# Reading a nanobody interface with a spore germination domain protein

The target is a bacterial spore germination immunoglobulin-like domain-containing protein from a Vulcanimicrobiota bacterium, possibly just one domain of it.

Target sequence: MLHRMGALALTALLPACASRLPDPPANLAVGLAALPAPRLEPNGAPPRILGMRFSSLDVRRGQRWSGAVVTGTNVASVEVRTNLFSINVPKRTPGRFSFELNVLDTPPIFVRAYSLRIIARNSAGTEYEEDLPFRIR

Starting nanobody: QVQLVESGGGMVQPGGSLRLSCAASGFTFSNYYMSWVRRAPGKGPEWVSTIDPSGSTKNYADSVKGRFTISRDNAKNTLYLQMNSLKPEDTALYYCAAFGLSFSPFHWGQGTQVTVSS

This is the structural model for those sequences.
Amino acid sequence: MLHRMGALALTALLPACASRLPDPPANLAVGLAALPAPRLEPNGAPPRILGMRFSSLDVRRGQRWSGAVVTGTNVASVEVRTNLFSINVPKRTPGRFSFELNVLDTPPIFVRAYSLRIIARNSAGTEYEEDLPFRIR
Amino acid sequence: QVQLVESGGGMVQPGGSLRLSCAASGFTFSNYYMSWVRRAPGKGPEWVSTIDPSGSTKNYADSVKGRFTISRDNAKNTLYLQMNSLKPEDTALYYCAAFGLSFSPFHWGQGTQVTVSS
């Protein structure tokens, strides 16, 4: 799935220490960058993630972890999936999704690096996906 | 005190079936998302399936979709995993996990062993 081909107009790059890692997707907000507004789209249009922000991608046990995802208005669902869980992120208004989790009592054997998948689907089930590095320590 | 206790693991031949159970206590079971996570020897954890608090939304890892069915009985505070068409790569320690979307902590069981071998 070539989910990076439809990247947002706003691009943010990580500092120099991140140059040895894959570039973050253009739709991941970095620092104080504002999330874009939802885009009005017909229901059958391809789903798109226009912007996303997470409180951290390196989460300590016992830390609250939150995220926000902005999409086209045609996106019916957003799923956030890791090796430990999957959730359907609550839709707040058309094109706006957000969650908060409390990452407590994770067994020490699960304290490691993971992949975080953010999956947007339209009502027909067509998917758009972003993958991010994600760590629980 | 919160407890999640898995059961129903065992040895089975390829193509066989098992049903796992997870008995929950010490928290309001019907308010929690429930998951199965497995770990094979020498590997990291692999998420298997999640069911929402009402039981209406279920998600599966691609590796188990069509073969495994997650379900819950909120009156009995019990989570289930029906595993059909088992393969040797399904061999793992299967953990039950509970989590909420707000300030609820994650809770984990101790796991039940599933072994699929000829």

The site spans target strands around Phe85 and Glu100, plus loops bearing the hydrophobic target residues Leu84 and Phe110. The nanobody's framework covers those loops, while its CDR3 loop meets the strands.

Numbering is sequential along each chain, and residues not marked as the target's are the binder's. All structures and outcomes are computed rather than measured, with binding judged by how a prediction model rates each interface.

## CDR3 and the target strands

Round 1. Phe103 rests against target Arg64 and Glu100, while Pro105 grazes target Asn102, Leu104 and Asp105. What do F103L and P105E do?

Result: Predicted binding is weaker, so the starting design stays. Leu103 finds no steady partner, and Glu105 meets target Leu104 but may be repelled by target Asp105.

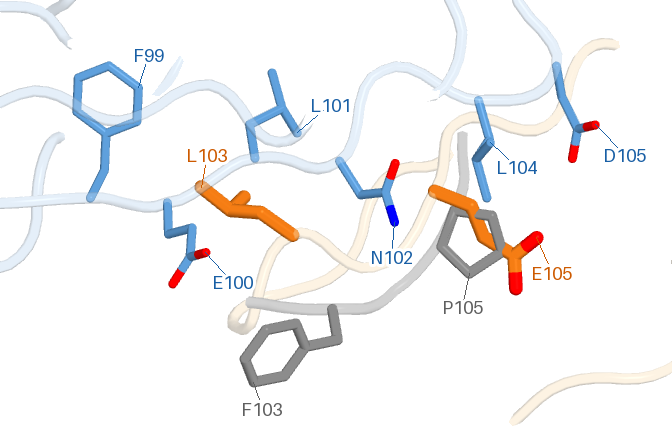
F103L and P105E near target Glu100 and Asp105, with the old binder overlaid on the new pose (old side chains gray, new orange, target blue). Here and below, any dashes link polar atoms that lie close in one sampled model; the text counts only contacts that most of the models share.

Round 2. Ser102 forms a backbone hydrogen bond with target Glu100, which Phe103 also touches. How do S102N and F103S fare?

Result: The pair is predicted to be harmless but is not kept. Asn102 only brushes target Glu100, while Ser103 takes over the backbone bond and adds another hydrogen bond there, perhaps offsetting the lost ring.

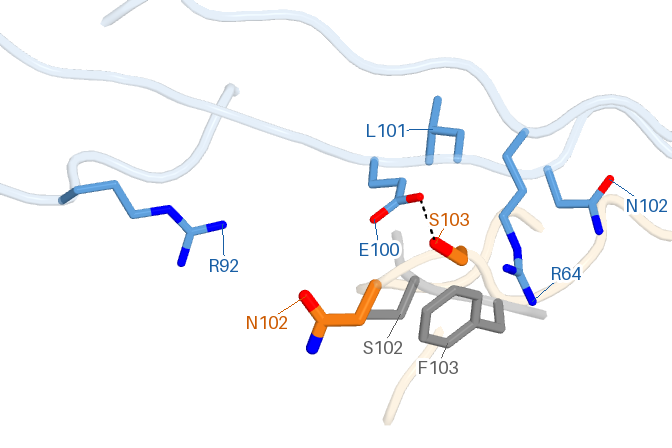
F103S and S102N near target Arg64 and Glu100.

Round 3. Phe99 lies against target Phe85 and Ile87, and Pro105 skims target Asp105. What follows from F99K with P105E?

Result: The variant underperforms badly in silico and cannot be placed reliably. Charge beside hydrophobic residues, or acid beside acid, could be responsible.

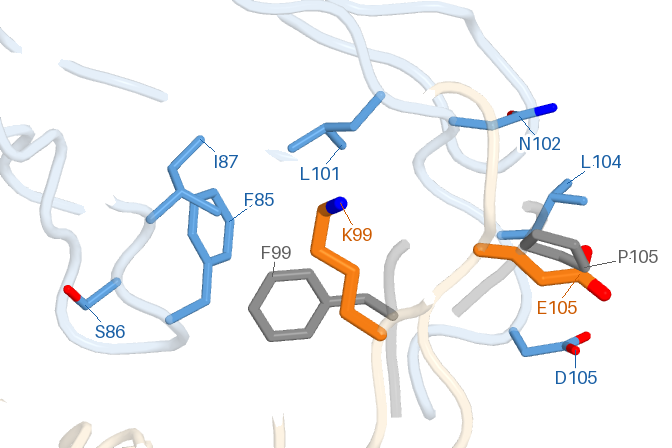
F99K and P105E with target Phe85, Ile87 and Asp105.

Round 4. With Phe99 on target Phe85 and Ile87, and Ser102 bonded to target Glu100, what about F99Y and S102N?

Result: Predicted binding is stronger, and both changes enter the best design so far. Tyr99 keeps the ring contacts and hydrogen-bonds to the backbone of target Ser86, while Thr57 reaches target Asn88. These gains plausibly outweigh the backbone bond lost at position 102.

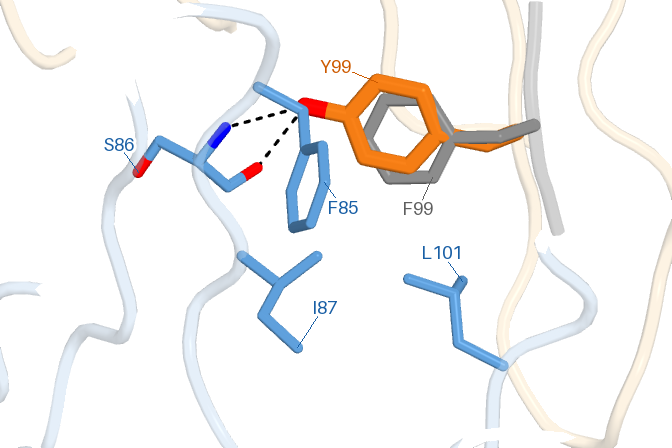
F99Y beside target Phe85, Ser86 and Ile87.

Round 5. Asn102 brushes target Glu100, and Phe106 sits against target Phe85 and Leu101. What happens with N102P and F106G?

Result: The pair is predicted to be very harmful. Pro102 remains peripheral, Gly106 merely grazes target Leu104, and binder Leu101 leaves target Ile87 and Pro90. Removing the ring probably uncovers hydrophobic surface and loosens the loop.

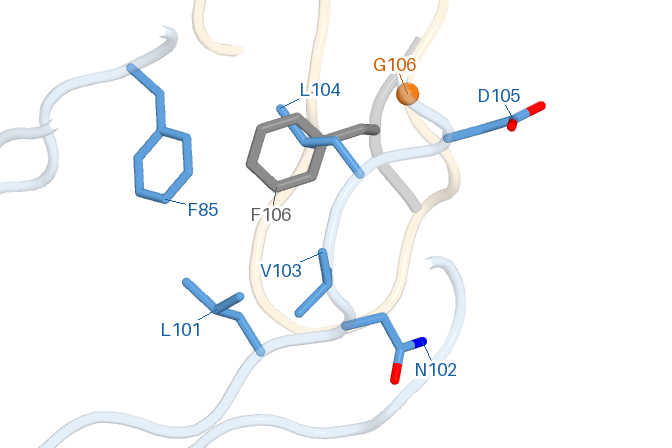
F106G near target Phe85, Leu101 and Leu104.

Round 6. Phe103 touches target Arg64 and Glu100 through Asn102, and Phe106 touches target Phe85 and Leu101. How do F103Y and F106H compare?

Result: The variant is inferior by the score. Tyr103 keeps its neighbors, while His106 hydrogen-bonds along the target backbone from Asn102 to Asp105. These bonds may not repay the packing lost by position 106 on target Phe85 and by Trp108 on target Leu84.

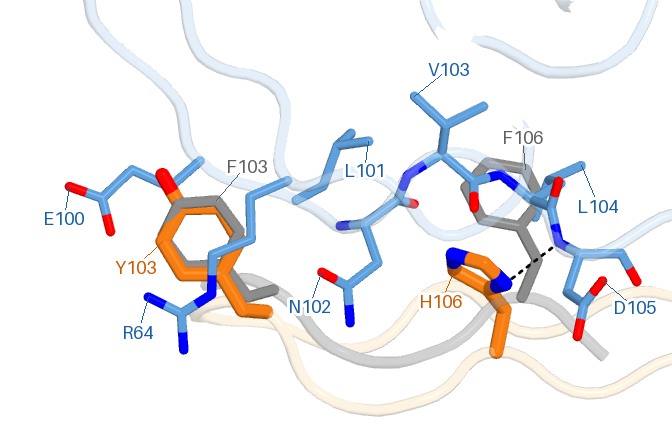
F106H and F103Y with target Arg64 and Glu100 through Asp105.

Round 7. Asn102 lightly touches target Glu100, and Phe106 covers target Phe85 and Leu101. What do N102D and F106Y bring?

Result: A weaker binder is expected. Tyr106 retains target Phe85 and bonds to the backbone of target Leu84, but leaves target Leu101. That loss may matter, as may placing Asp102 near acidic target Glu100.

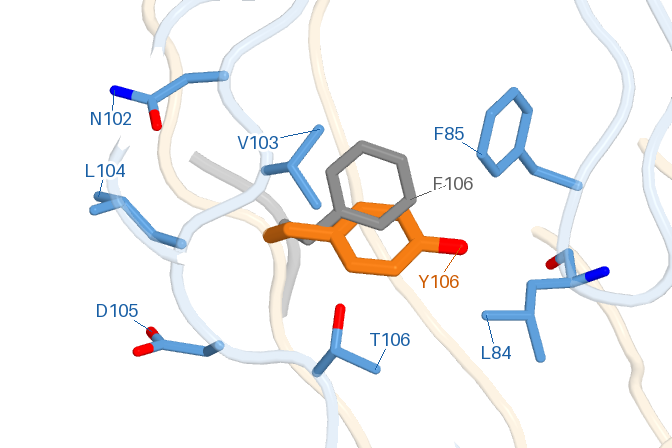
F106Y near target Leu84 and Phe85.

## CDR1 and CDR2 alongside CDR3

Round 8. Tyr33 leans on target Ile87 and bonds to the backbone of target Asn88, while Ser104 grazes target Asn102. What comes of Y33R and S104Q?

Result: The design underperforms in silico. Gln104 stays marginal, and Arg33 keeps the hydrogen bond but loses the packing, suggesting that target Ile87 prefers a ring as its neighbor.

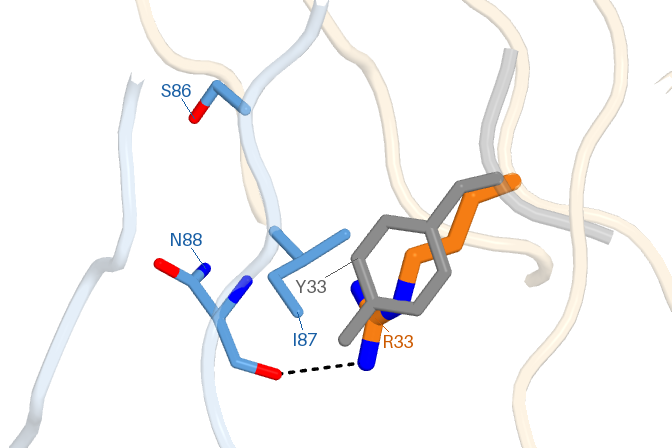
Y33R beside target Ile87 and Asn88.

Round 9. Asn59 touches target Glu79, and Tyr99 spans target Phe85 through Ile87. What is the effect of N59K and Y99V?

Result: This variant outperforms the best design so far in silico, and both changes are kept. Val99 touches only target Phe85, and Pro45 gains a backbone hydrogen bond to target Asn83. Lys59 meets target Glu79 but also nears positively charged target Arg121. Charge attraction or a better-seated framework might help, though the contacts do not settle it.

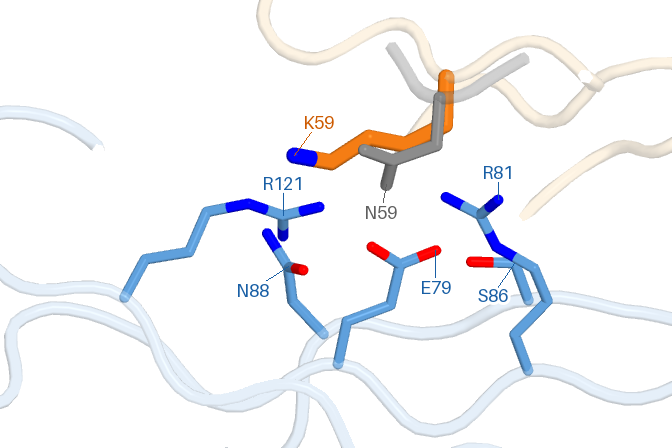
N59K near target Glu79 and Arg121.

Round 10. Val99 contacts target Phe85, and Asn102 now pairs its backbone with target Glu100. What if V99F and N102S restore the starting residues?

Result: Predicted binding is weaker. Phe99 regains target Ile87 and Lys59 forms a salt bridge with target Glu79, but Ser102, Phe103 and Tyr33 lose hydrogen bonds to the target backbone. Those bonds may matter more than the gains.

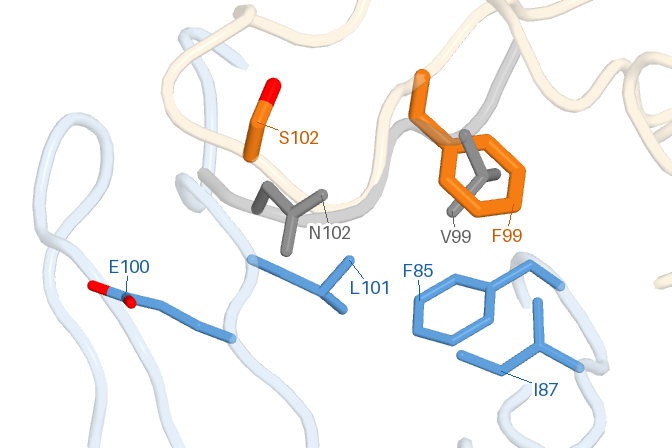
V99F and N102S with target Phe85, Ile87 and Glu100.

Round 11. Lys59 touches target Glu79. Phe103 lies on target Arg64, Glu100 and Leu101, with backbone bonds to target Glu100 and Asn102. How do K59N and F103L fare?

Result: Together they are predicted to be harmful. Asn59 still touches target Glu79, while Leu103 loses target Leu101 and the bond to target Glu100. Either the missing charge or looser strand pairing could explain it.

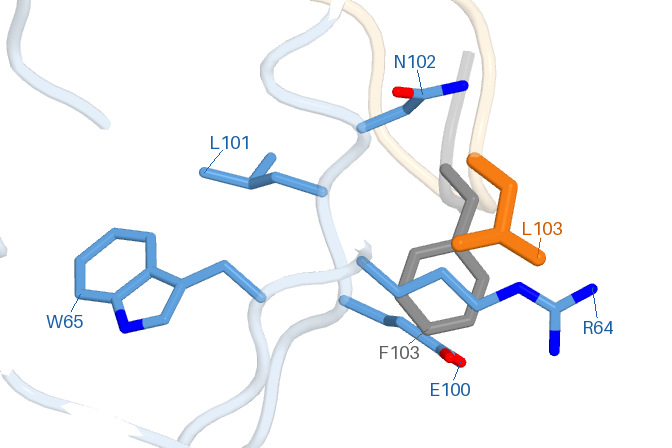
F103L near target Arg64, Glu100 and Leu101.

## The flanks of CDR3

Round 12. Gly100 skims target Glu100 and Leu101. Phe106 contacts target Phe85 and Leu101 through Val103, pairing its backbone with target Asn102. What do G100N and F106P do?

Result: The design is far inferior by the score. Asn100 has no stable contact, Pro106 touches only target Leu104, and the backbone bonds to target Glu100 and Asn102 vanish. Proline lacks both an aromatic ring and a backbone NH, which may contribute.

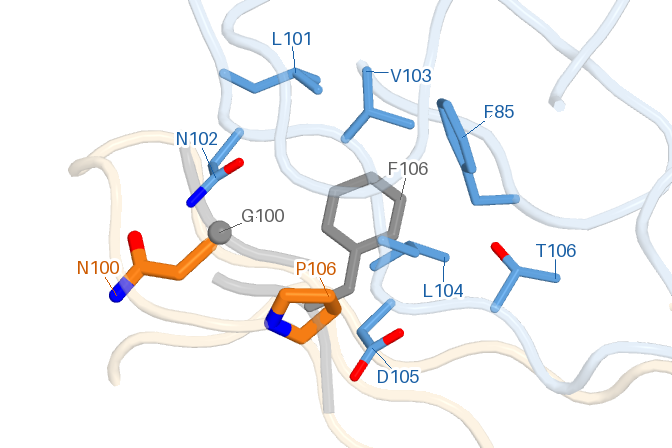
F106P and G100N near target Phe85, Asn102 and Leu104.

Round 13. Binder Leu101 rests on target Pro90, and Phe106 bridges target Phe85 and Leu101. What about L101P with F106G?

Result: A much weaker binder is expected. Pro101 makes no lasting contact, and Gly106 only skims target Leu104 and Asp105. Lost hydrophobic packing is a likely cause.

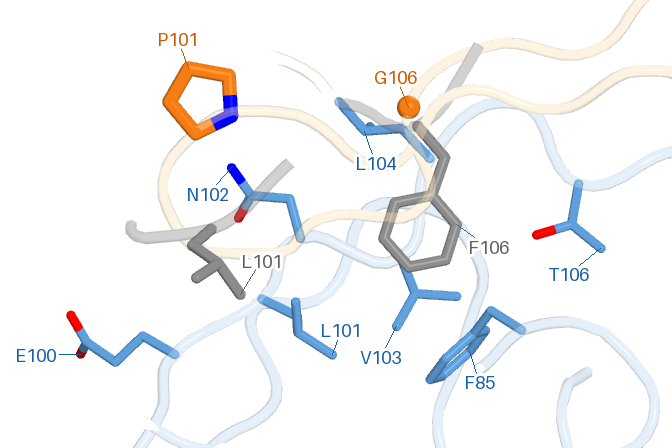
F106G and L101P with target Phe85, Leu101 and Leu104.

Round 14. Tyr33 engages target Ile87 and Asn88, while Phe106 meets target Phe85 and Leu101 through Val103. How do Y33F and F106K compare?

Result: Predicted binding is far weaker, and no dependable arrangement emerges. Phe33 lacks tyrosine's hydrogen-bonding hydroxyl and Lys106 would bring charge to a hydrophobic patch, so either may contribute.

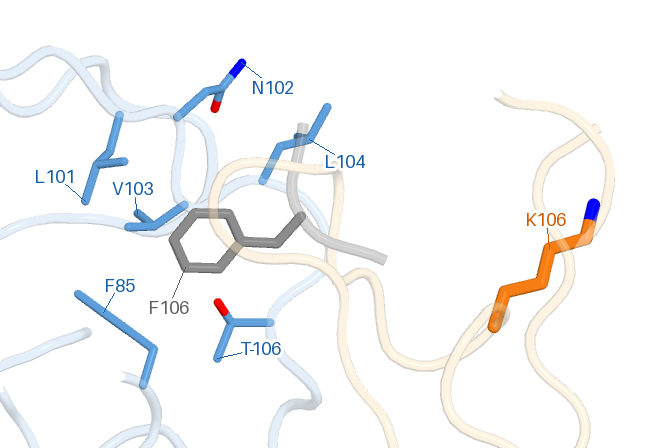
F106K overlaid on the earlier design's pose, near target Phe85 and Leu101.

## Around target Ser86 and Glu100

Round 15. Tyr33 contacts target Ile87 and Asn88, and Thr50 touches target Ser86. What follows from Y33V and T50L?

Result: The variant greatly underperforms in silico, and its placement is uncertain. Valine may be too short or leucine too bulky, but no reliable contacts confirm either idea.

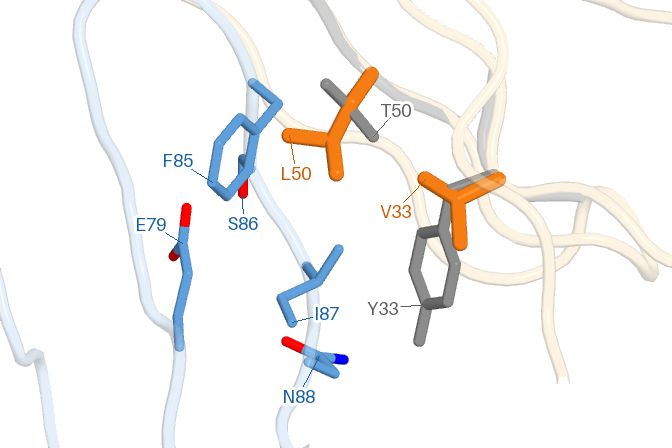
Y33V and T50L overlaid on the earlier design's pose, near target Ser86 through Asn88.

Round 16. Ser35 grazes target Leu84 through Ser86, and Phe103 lies along target Arg64, Glu100 and Leu101. What happens with S35L and F103L?

Result: The changes are predicted to be very harmful. Leu35 meets target Phe85 in place of Val99, Pro45 loses its bond to target Asn83, and Leu103 loses its backbone bonds. Added bulk at position 35 may shift the binder.

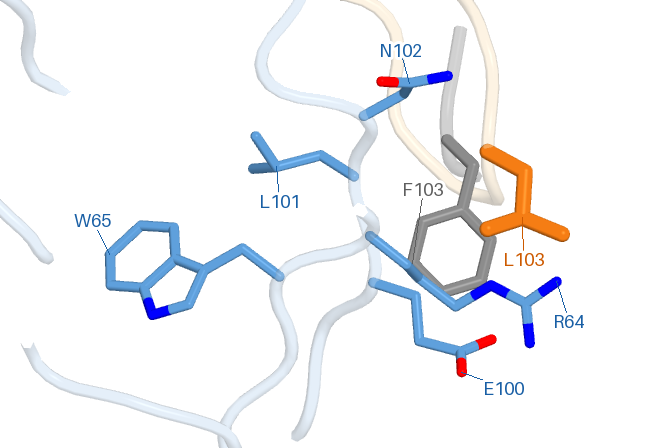
F103L beside target Arg64, Glu100 and Asn102.

Round 17. Gly100 lies at the edge of target Glu100 and Leu101, and Pro105 rests on target Leu104. What do G100D and P105D bring?

Result: Predicted binding is much weaker. Asp105 keeps target Leu104, but Asp100 finds no steady partner, and binder Val99, Leu101 and Asn102 lose their holds. Repulsion from target Glu100 and Asp105, or the loss of glycine's flexibility, may distort the loop.

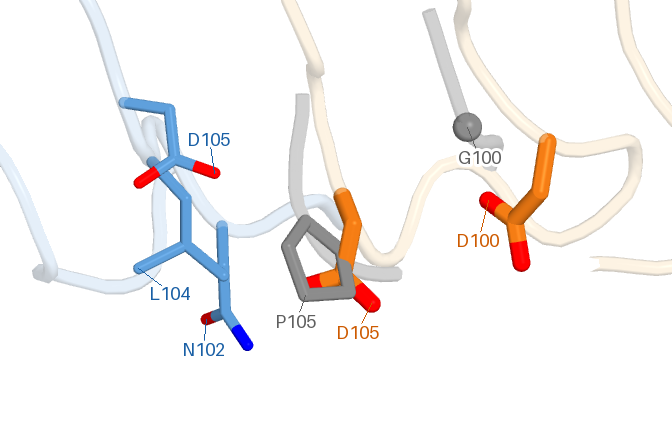
P105D and G100D near target Leu104 and Asp105.

Round 18. Asn102 and Phe103 both pair their backbones with target Glu100. How do N102Y and F103I fare?

Result: By the score, the variant is inferior. Tyr102 only brushes target Glu100 and Ile103 scarcely reaches target Arg64, so lost strand pairing is a plausible cause.

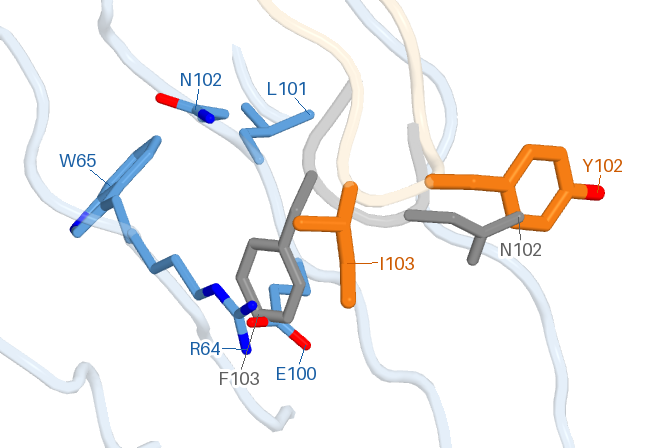
F103I and N102Y near target Arg64 and Glu100.

## The whole interface

The best design overall comes from round 9. It carries N59K, F99V and S102N and is expected to be a much stronger binder than the start.

Final sequence: QVQLVESGGGMVQPGGSLRLSCAASGFTFSNYYMSWVRRAPGKGPEWVSTIDPSGSTKKYADSVKGRFTISRDNAKNTLYLQMNSLKPEDTALYYCAAVGLNFSPFHWGQGTQVTVSS

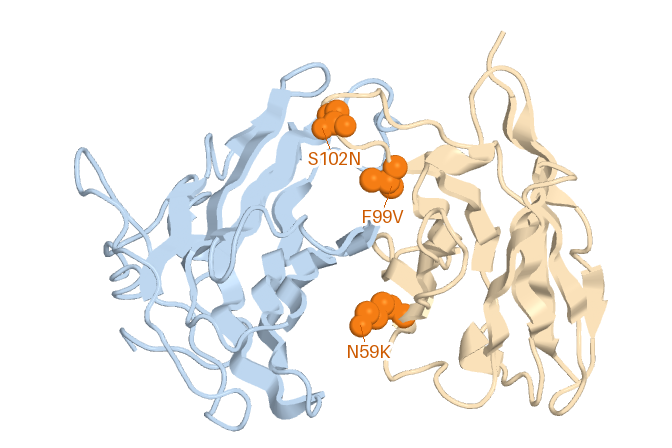
The final complex, with the target pale blue, the binder pale orange and side chains that differ from the start as orange spheres.

The predictions favor hydrophobic packing combined with backbone pairing. Framework Val37, Pro45, Trp47, Tyr95 and Trp108 cover the region around target Leu84, Phe85 and Phe110, though none is varied. In CDR3, Asn102 and Phe103 pair with target Glu100, nonpolar Leu101 meets target Pro90, and Phe106 supplies a nonpolar ring for target Phe85 and Leu101. Tyr33 offers a ring and a hydroxyl to target Ile87 and Asn88, and compact Val99 does well together with Lys59. Position 103 tolerates serine in one pairing that preserves a backbone bond.

The predictions disfavor replacing Phe106 or Tyr33, adding charge within CDR3, putting leucine or isoleucine at 103, and adding bulk at 35 or 50. Because every round pairs its changes, these single-position preferences remain inferences.